# Fitting a nanobody to a DUF4258 protein

The surface this nanobody covers is a stretch of β-strands bearing nonpolar side chains, bordered by polar residues, loops and part of a helix. It belongs to a DUF4258 domain-containing protein from Betaproteobacteria.

Target sequence: MGMPNQPLPFKLNDVNLLRLIREAAADTARVFITKHAKQRMRERKITPTQVHDCLRRGNVSEPAHATAKGDWQCSITWRNAGDEITVVTVLMRDENGDWVVVVTVF

Starting nanobody: QVQLQESGGGLVQPGGSLRLSCAASGSIDDFDISGWYRQPPGKQREWVATILDTGNIFYADSVKGRFAISRDNAKNTVYLQMNDLKPEDTAVYYCNALKRGEYSWGQGTQVTVSS

Computed backbone of the complex, before any changes:
């Protein structure tokens, strides 16, 4: 992992990262799903509604860590009615607020 | 493993333009996140611009309206067009990319804006 120069302004643990992700994901305009993640969704028959529900209601299943870019990444898993999905997210922060980027799904 | 190489830096007068290139050793079709950072002399590396595979683009306030990030999948290259350059844009510029949960970084290219 490289040496990022601009991490988010706070140390983030799983609890704080999950809170920020849930706050950002409350507004669907703040959630971007990558082309790769959309392809994975089609392959696994995962809907955008399931992804948004996972972001809002799921729990961290892979610990938070700072990426080389200075963003925070974690995996969030949500289990509903026997189905389980995992969403790999990156939390981005700019001057306008926080954004959630879904980079892949399982 | 994808290797990234920046080029296009140099010495330019204030108000000038440069185009930085970030050439990948392989396909960039599956770069989920690509971006540019810079490290000014004596300062910490700072974020400049990001482009997602969806086409969404983000810029730092200091470069909005002057810089443009883009990518050309056919050439496996990410670009940073820098216009109206100012002395405070002087820095080593780095590109990076996220592919399947793994970041790669280039070694950097020097941009110097001076009269």
């Amino acid at each position: 992992m490289g040496m990022p120069n601009q991490p988010l302004p706070f140390k983030l643990n799983d609890v704080n990262l999950l809170r920020l992700i849930r706050e950002a994901a409350a507004d669907t305009a703040r959630v971007f799903i990558t082309k790769h993640a959309k392809q994975r969704m089609r392959e696994r028959k995962i809907t955008p509604t399931q992804v948004h529900d996972c972001l809002r209601r799921g729990n961290v299943s892979e610990p938070a860590h700072a990426t080389a870019k200075g963003d925070w990444q974690c995996s969030i898993t949500w289990r509903n009615a026997g189905d389980e999905i995992t969403v790999v997210t990156v939390l981005m922060r700019d001057e306008n607020g926080d954004w959630v980027v879904v980079v892949t799904v399982f | 493993q994808v290797q990234l190489q920046e080029s296009g830096g140099g010495l330019v007068q204030p108000g000038g333009s440069l185009r930085l290139s970030c050439a990948a050793s392989g396909s960039i079709d599956d770069f989920d996140i690509s971006g540019w950072y810079r490290q000014p002399p004596g300062k910490q590396r700072e974020w400049v611009a990001t482009i997602l595979d969806t086409g969404n683009i983000f810029y730092a306030d200091s470069v909005k309206g002057r810089f443009a990030i883009s990518r050309d999948n056919a050439k496996n290259t990410v670009y940073l067009q820098m216009n109206d350059l100012k002395p405070e844009d002087t820095a080593v510029y780095y590109c990076n990319a996220l592919k399947r949960g793994e970041y790669s970084w280039g070694q950097g290219t020097q941009v110097t804006v001076s009269s």

Numbering runs sequentially along each chain and follows no antibody scheme. Every structure and outcome here comes from computational prediction, and none has been measured.

## 1. Binder positions 58 and 98

Would tyrosine in place of Phe58, with tryptophan in place of Leu98, be a gain or a loss for binding? A predicted loss against the starting design.

Phe58, in CDR2, rests on the target's Phe32 and Trp99, while Leu98, in CDR3, grazes its Val90 and Val103. The variant cannot be placed reliably. A poorly accommodated hydroxyl or an oversized ring could be responsible.

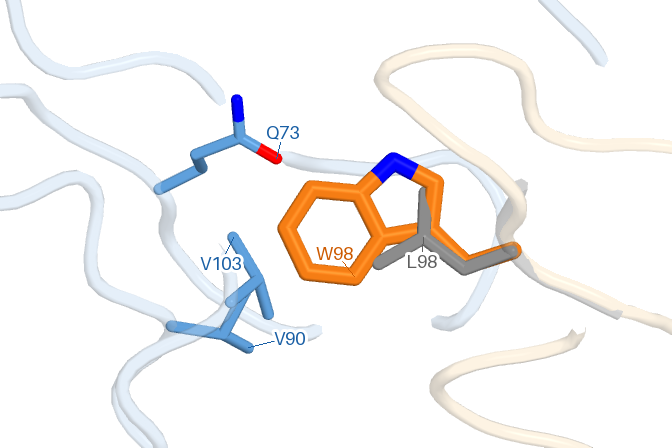
Tryptophan in place of Leu98, overlaid on the earlier pose near the target's Gln73, Val90 and Val103, with the old side chain gray, the new orange and the target blue. The close-ups each come from a single predicted structure, whose polar contacts are dashed; the description keeps to bonds found in a majority of the models.

## 2. Binder positions 33 and 99

With serine in place of Ile33 and glycine in place of Lys99, how does the binder compare with the starting design? It is predicted to bind worse.

Ile33, in CDR1, lies against the target's Val90 and Met92, whereas Lys99 makes no lasting contact. No dependable pose emerges. Small, polar serine probably covers that greasy patch poorly, though glycine may also loosen CDR3.

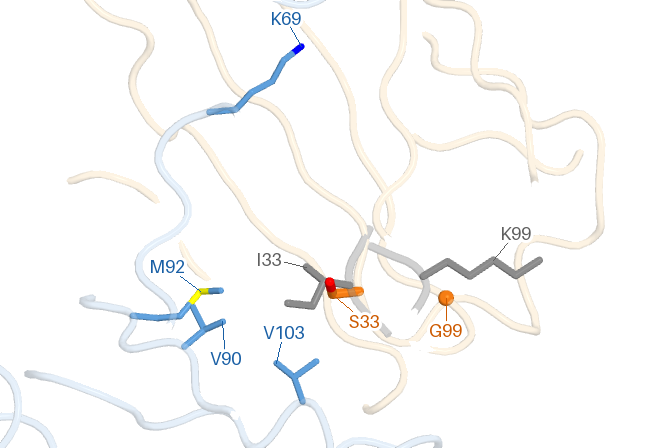
Serine in place of Ile33 and glycine in place of Lys99, with the target's Lys69, Val90, Met92 and Val103.

## 3. Binder positions 98 and 103

Is tyrosine in place of Leu98, with histidine in place of Tyr103, harmful or helpful to the complex? Helpful, by prediction, and both carry forward.

Where leucine only brushed the target's Val90 and Val103, Tyr98 presses against both and hydrogen bonds to its Gln73. A ring with a polar tip suits this border between nonpolar and polar surface. His103 keeps the target's Thr67 but loses Lys69, so Tyr98 is the likelier contributor.

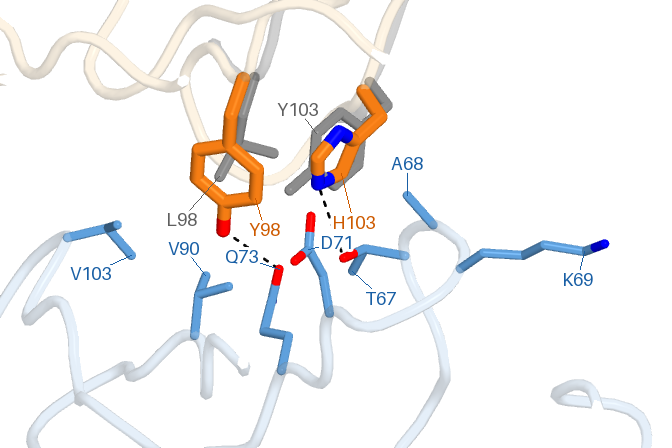
Tyrosine in place of Leu98 and histidine in place of Tyr103, with the target's Thr67, Lys69, Gln73, Val90 and Val103.

## 4. Binder positions 33, 56 and 103

Do serine in place of Ile33, tyrosine in place of Asn56 and tyrosine in place of His103 weaken or strengthen the grip? They weaken the predicted grip greatly.

In the best design so far, Ile33 covers the target's Val90, Val101 and Val103, Asn56 meets its Phe32, and His103 its Thr67. The variant's placement is uncertain. Serine at 33 is again a suspect, but it has not been tried alone.

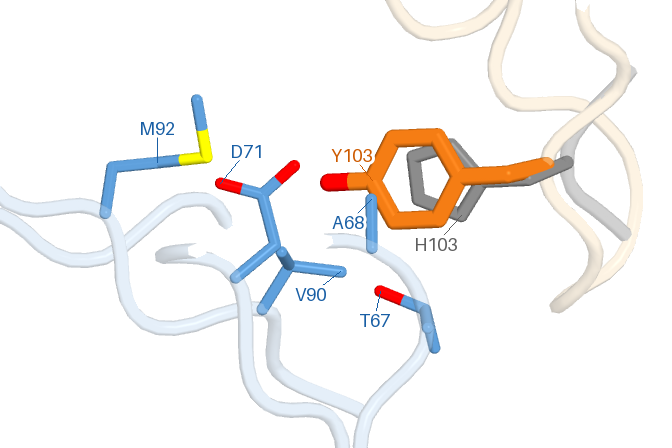
Tyrosine in place of His103, overlaid on the earlier pose near the target's Thr67, Ala68 and Asp71.

## 5. Binder positions 32 and 98

Would serine in place of Asp32 and arginine in place of Tyr98 improve on the best design so far? No, the prediction is a large setback.

Asp32, in CDR1, touches the target's Thr34, and Tyr98 spans its Gln73, Val90 and Val103. The new complex has no trustworthy pose. Arginine can hydrogen bond, but bringing a charge to those valines is plausibly costly.

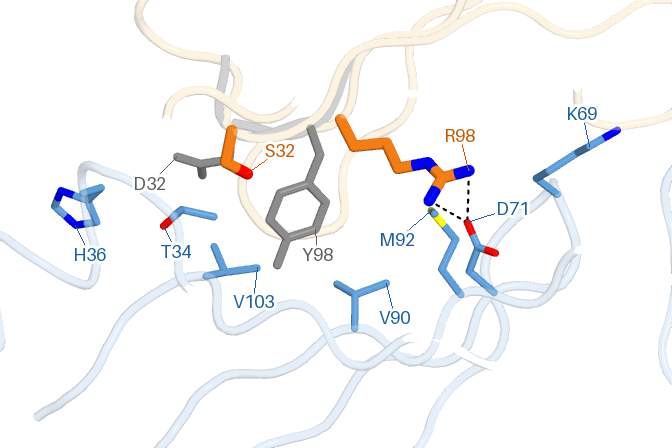
Serine in place of Asp32 and arginine in place of Tyr98, with the target's Thr34, His36, Val90 and Val103.

## 6. Binder positions 101 and 103

Would arginine in place of Gly101, with tyrosine in place of His103, be a gain or a loss? A predicted gain, and both are kept.

Gly101, in CDR3, scarcely reaches the target's Gln73. Arginine is long enough to form a salt bridge with the target's Glu62 and lean on its Val88. Tyr103 retains the contact with the target's Thr67 and adds hydrogen bonds to Lys69 and Asp71. The binder also shifts, so the benefit cannot be divided between the substitutions.

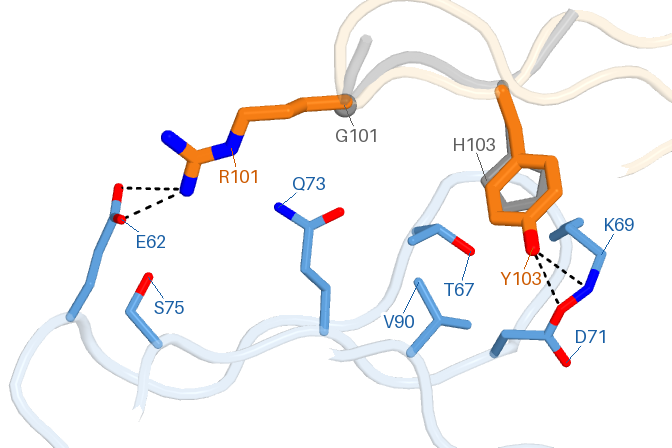
Arginine in place of Gly101 and tyrosine in place of His103, with the target's Glu62, Thr67, Lys69 and Asp71.

## 7. Binder positions 33, 98 and 101

With leucine in place of Ile33, leucine in place of Tyr98 and glycine in place of Arg101, how does the binder compare? It is expected to bind far worse than the best design so far.

Ile33 sits on the target's Val101, and leucine preserves its nonpolar character. The other substitutions remove the groups that bond to the target's Gln73 and Glu62, which more readily explains why no reliable pose is found.

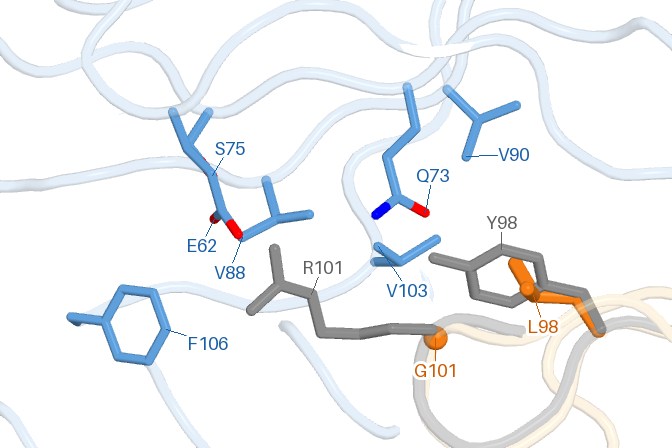
Leucine in place of Tyr98 and glycine in place of Arg101, overlaid on the earlier pose near the target's Glu62, Gln73 and Val90.

## 8. Binder positions 33 and 101

Is alanine in place of Ile33, with glycine in place of Arg101, harmful or helpful? Very harmful to the modelled complex.

Tyr98 stays this time, yet the pose is again unresolved. Alanine offers little to cover the target's Val101, and glycine cannot pair with its Glu62. Either loss could matter.

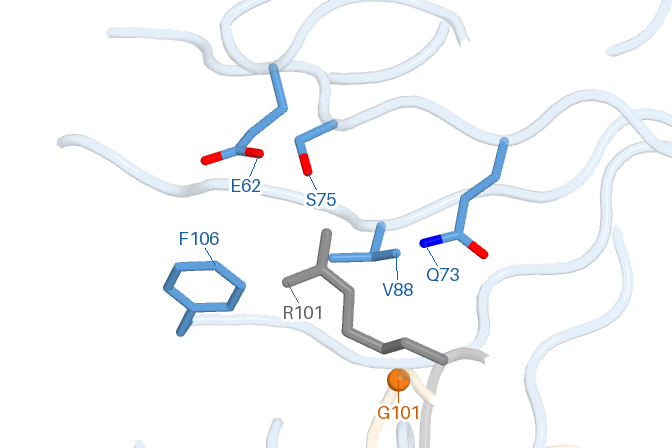
Glycine in place of Arg101, with the target's Glu62, Ser75 and Val88.

## 9. Binder positions 52, 58 and 98

Do histidine in place of Leu52, serine in place of Phe58 and phenylalanine in place of Tyr98 weaken or strengthen the grip? They are predicted to weaken it sharply.

Leu52 and Phe58, both in CDR2, cover the target's Phe32, with Phe58 also on its Trp99. Polar replacements probably suit these rings poorly, and Phe98 lacks the hydroxyl for the target's Gln73. With no credible pose, the effects cannot be separated.

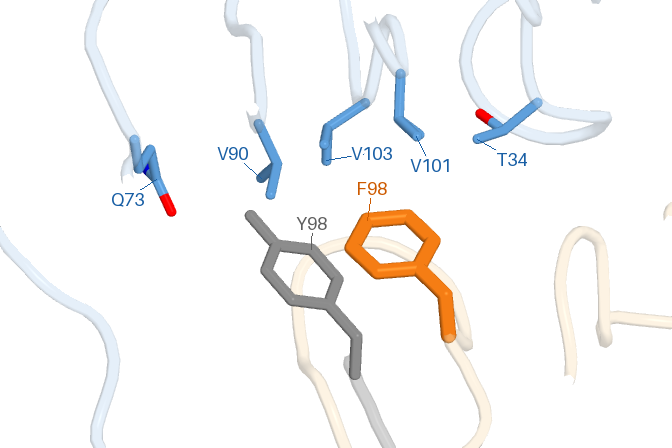
Phenylalanine in place of Tyr98, with the target's Gln73, Val90 and Val103.

## 10. Binder positions 32 and 58

Would glutamate in place of Asp32 and isoleucine in place of Phe58 improve on the best design so far? Yes, the predicted improvement is large, and both carry forward.

The longer Glu32 meets the target's His36 instead of Thr34. Ile58 keeps phenylalanine's partners, the target's Phe32 and Trp99, perhaps fitting them more snugly. Elsewhere, Ile33 gains the target's Met92, and the framework's Tyr37 and Arg45 reach its Asp71 and Ala68 backbone. The binder's Asp61 also leaves the target's like-charged Glu95. The benefit may therefore come from better overall seating.

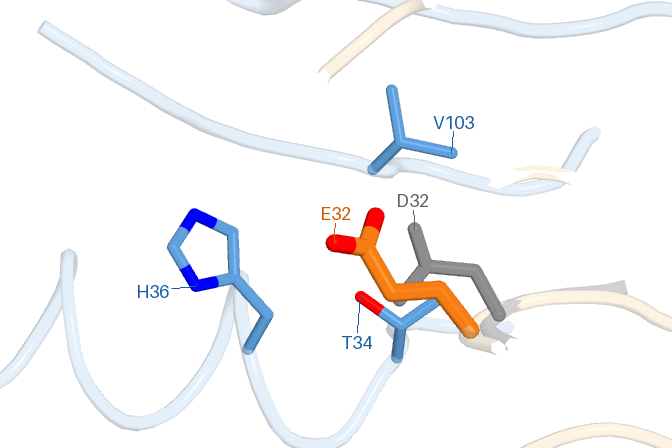
Glutamate in place of Asp32, with the target's Thr34 and His36.

## 11. Binder positions 31 and 33

Would leucine in place of Phe31, with phenylalanine in place of Ile33, be a gain or a loss? Neither, as predicted binding is about the same, and they are not kept.

Position 31, in CDR1, makes no steady contact with either side chain. Phe33 covers the target's Val90, Met92, Val101 and Val103 just as isoleucine does, although Leu52 loses touch with that Val101. The patch seems to accept a ring without rewarding it.

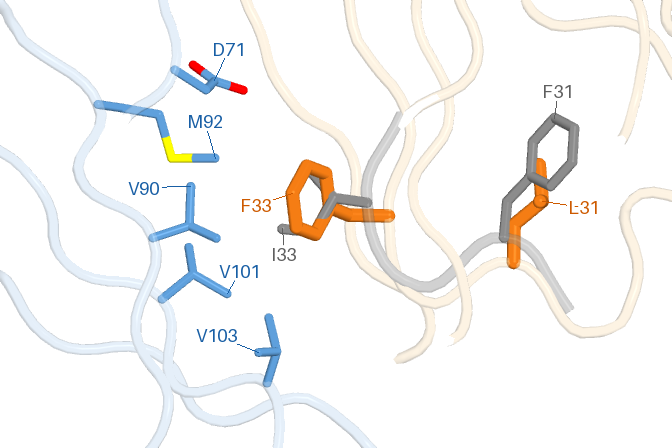
Leucine in place of Phe31 and phenylalanine in place of Ile33, with the target's Val90, Met92, Val101 and Val103.

## 12. Binder positions 33 and 101

With tryptophan in place of Ile33 and threonine in place of Arg101, how does the binder compare? Its predicted binding is far worse than that of the best design so far.

The variant finds no convincing pose. Tryptophan may overfill the patch around the target's Val90 and Met92 that isoleucine covers, while short, uncharged threonine cannot replace the salt bridge to its Glu62.

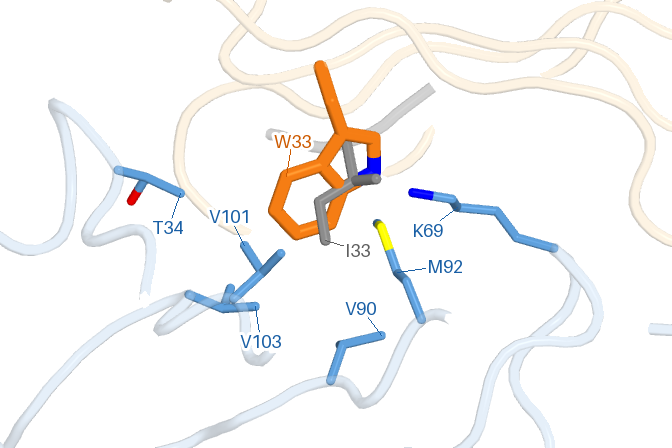
Tryptophan in place of Ile33, with the target's Val90, Met92, Val101 and Val103.

## 13. Binder positions 58 and 101

Is arginine in place of Ile58, with lysine in place of Arg101, harmful or helpful? The prediction makes it very harmful.

Arg58 keeps the target's Trp99 but loses Phe32 and approaches the target's Arg30, where repulsion is likely. Lys101 only skims the target's Gln73 and Val88, with no salt bridge to Glu62, so positive charge alone does not secure that pairing here. The binder shifts, Tyr37 loses the target's Asp71, and Asp61 returns beside the target's Glu95.

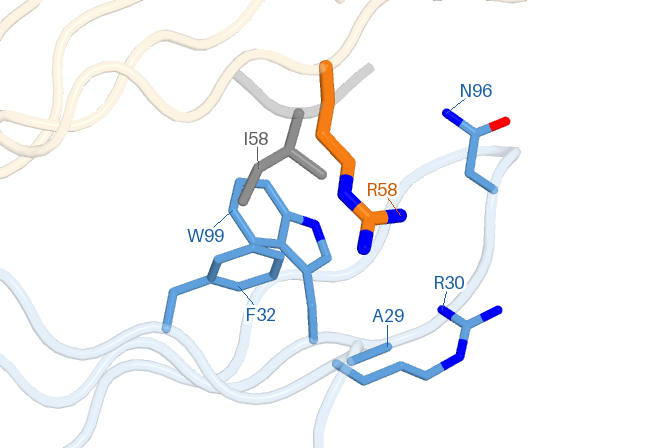
Arginine in place of Ile58, with the target's Arg30, Phe32 and Trp99.

## 14. Binder positions 33 and 59

Do alanine in place of Ile33 and leucine in place of Tyr59 weaken or strengthen the grip? They weaken the computed grip severely.

Tyr59, in CDR2, just grazes the target's Asp94, whereas Ile33 covers its valine and methionine patch. The variant cannot be placed with confidence even with Arg101 intact, which suggests that alanine is too small at 33.

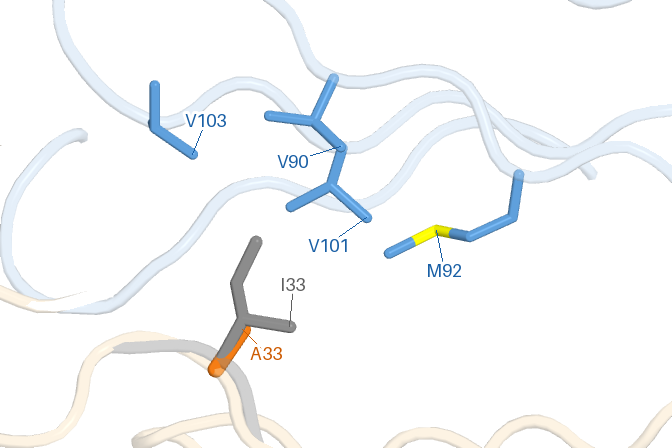
Alanine in place of Ile33, overlaid on the earlier pose near the target's Val90, Met92, Val101 and Val103.

## 15. Binder positions 33, 59 and 103

Would leucine in place of Ile33, histidine in place of Tyr59 and phenylalanine in place of Tyr103 improve on the best design so far? Yes, an improvement is predicted, and all are kept.

Leu33 holds the target's valines but releases Met92, and His59, like tyrosine, hardly meets its Asp94. Phe103 stays on the target's Asp71 and Val90 and trades Thr67 for His65. The hydrogen bonds from Tyr103 and Tyr37 to that Asp71 disappear, while the framework's Trp105 forms one. These exchanges do not clearly explain the gain.

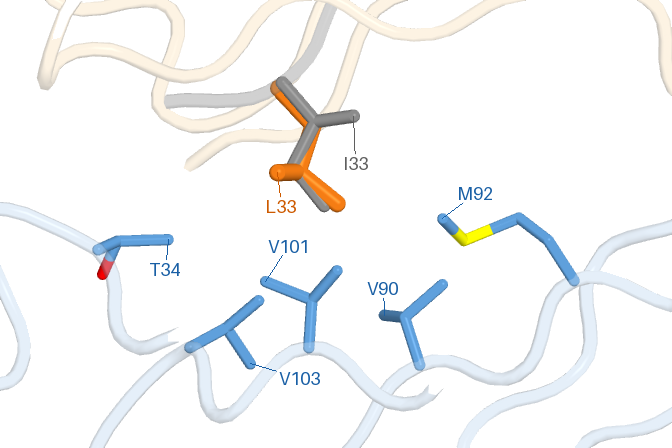
Leucine in place of Ile33, with the target's Val90, Met92, Val101 and Val103.

## 16. Binder positions 50, 56 and 98

Would serine in place of Thr50, glycine in place of Asn56 and valine in place of Tyr98 be a gain or a loss? A predicted loss.

Each side chain shrinks. In CDR2, Ser50 now only brushes the target's Met92, and Gly56 leaves its Phe32. Val98 loses the hydrogen bond to the target's Gln73 and most of tyrosine's packing, while Trp105 loses its bond to the target's Asp71. New contacts elsewhere apparently do not compensate.

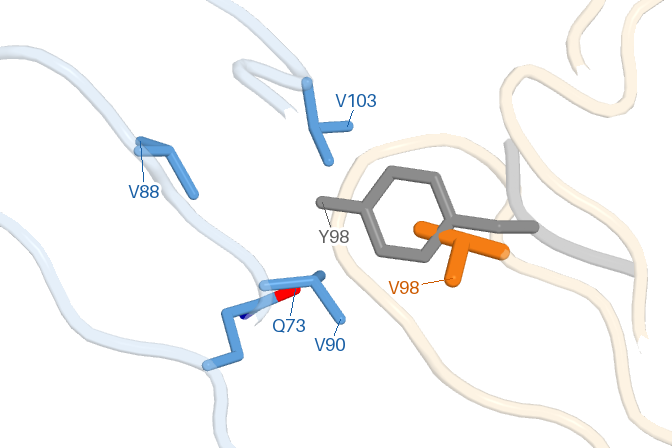
Valine in place of Tyr98, with the target's Gln73, Val90 and Val103.

## What this target wants

Design 15 is the best overall, with a confidently modelled interface and far better predicted binding than the start. It carries Glu32, Leu33, Ile58, His59, Tyr98, Arg101 and Phe103.

Final nanobody: QVQLQESGGGLVQPGGSLRLSCAASGSIDDFELSGWYRQPPGKQREWVATILDTGNIIHADSVKGRFAISRDNAKNTVYLQMNDLKPEDTAVYYCNAYKRREFSWGQGTQVTVSS

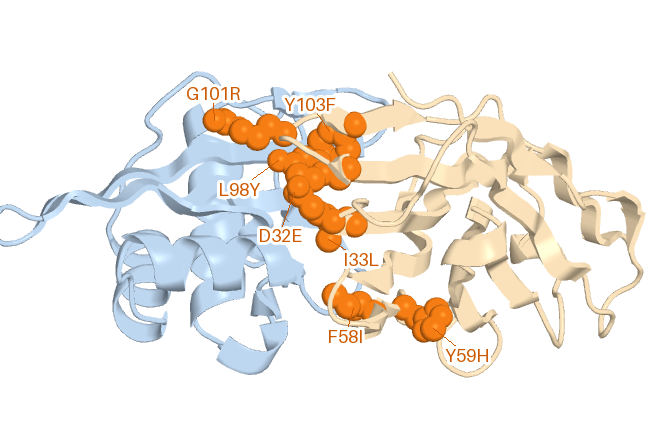
The final complex, with the target pale blue, the binder pale orange and side chains that differ from the start as orange spheres.

Because substitutions always come in groups, preferences at single positions are inferences. The predictions favor a nonpolar center: leucine, isoleucine or phenylalanine at binder position 33 over the target's valines, and Leu52 and Ile58 against its Phe32, with Ile58 also on Trp99.

Around that center, they favor binder Tyr98 for the target's Gln73, Arg101 for its Glu62, Glu32 beside its His36, and an aromatic ring at 103. The binder's unchanged Asp53 and Trp105 add hydrogen bonds to the target's Lys35 and His36 backbone and its Asp71, respectively.

The predictions argue against serine, alanine or tryptophan at binder position 33, polar or positive side chains at 58, and giving up Tyr98 or Arg101.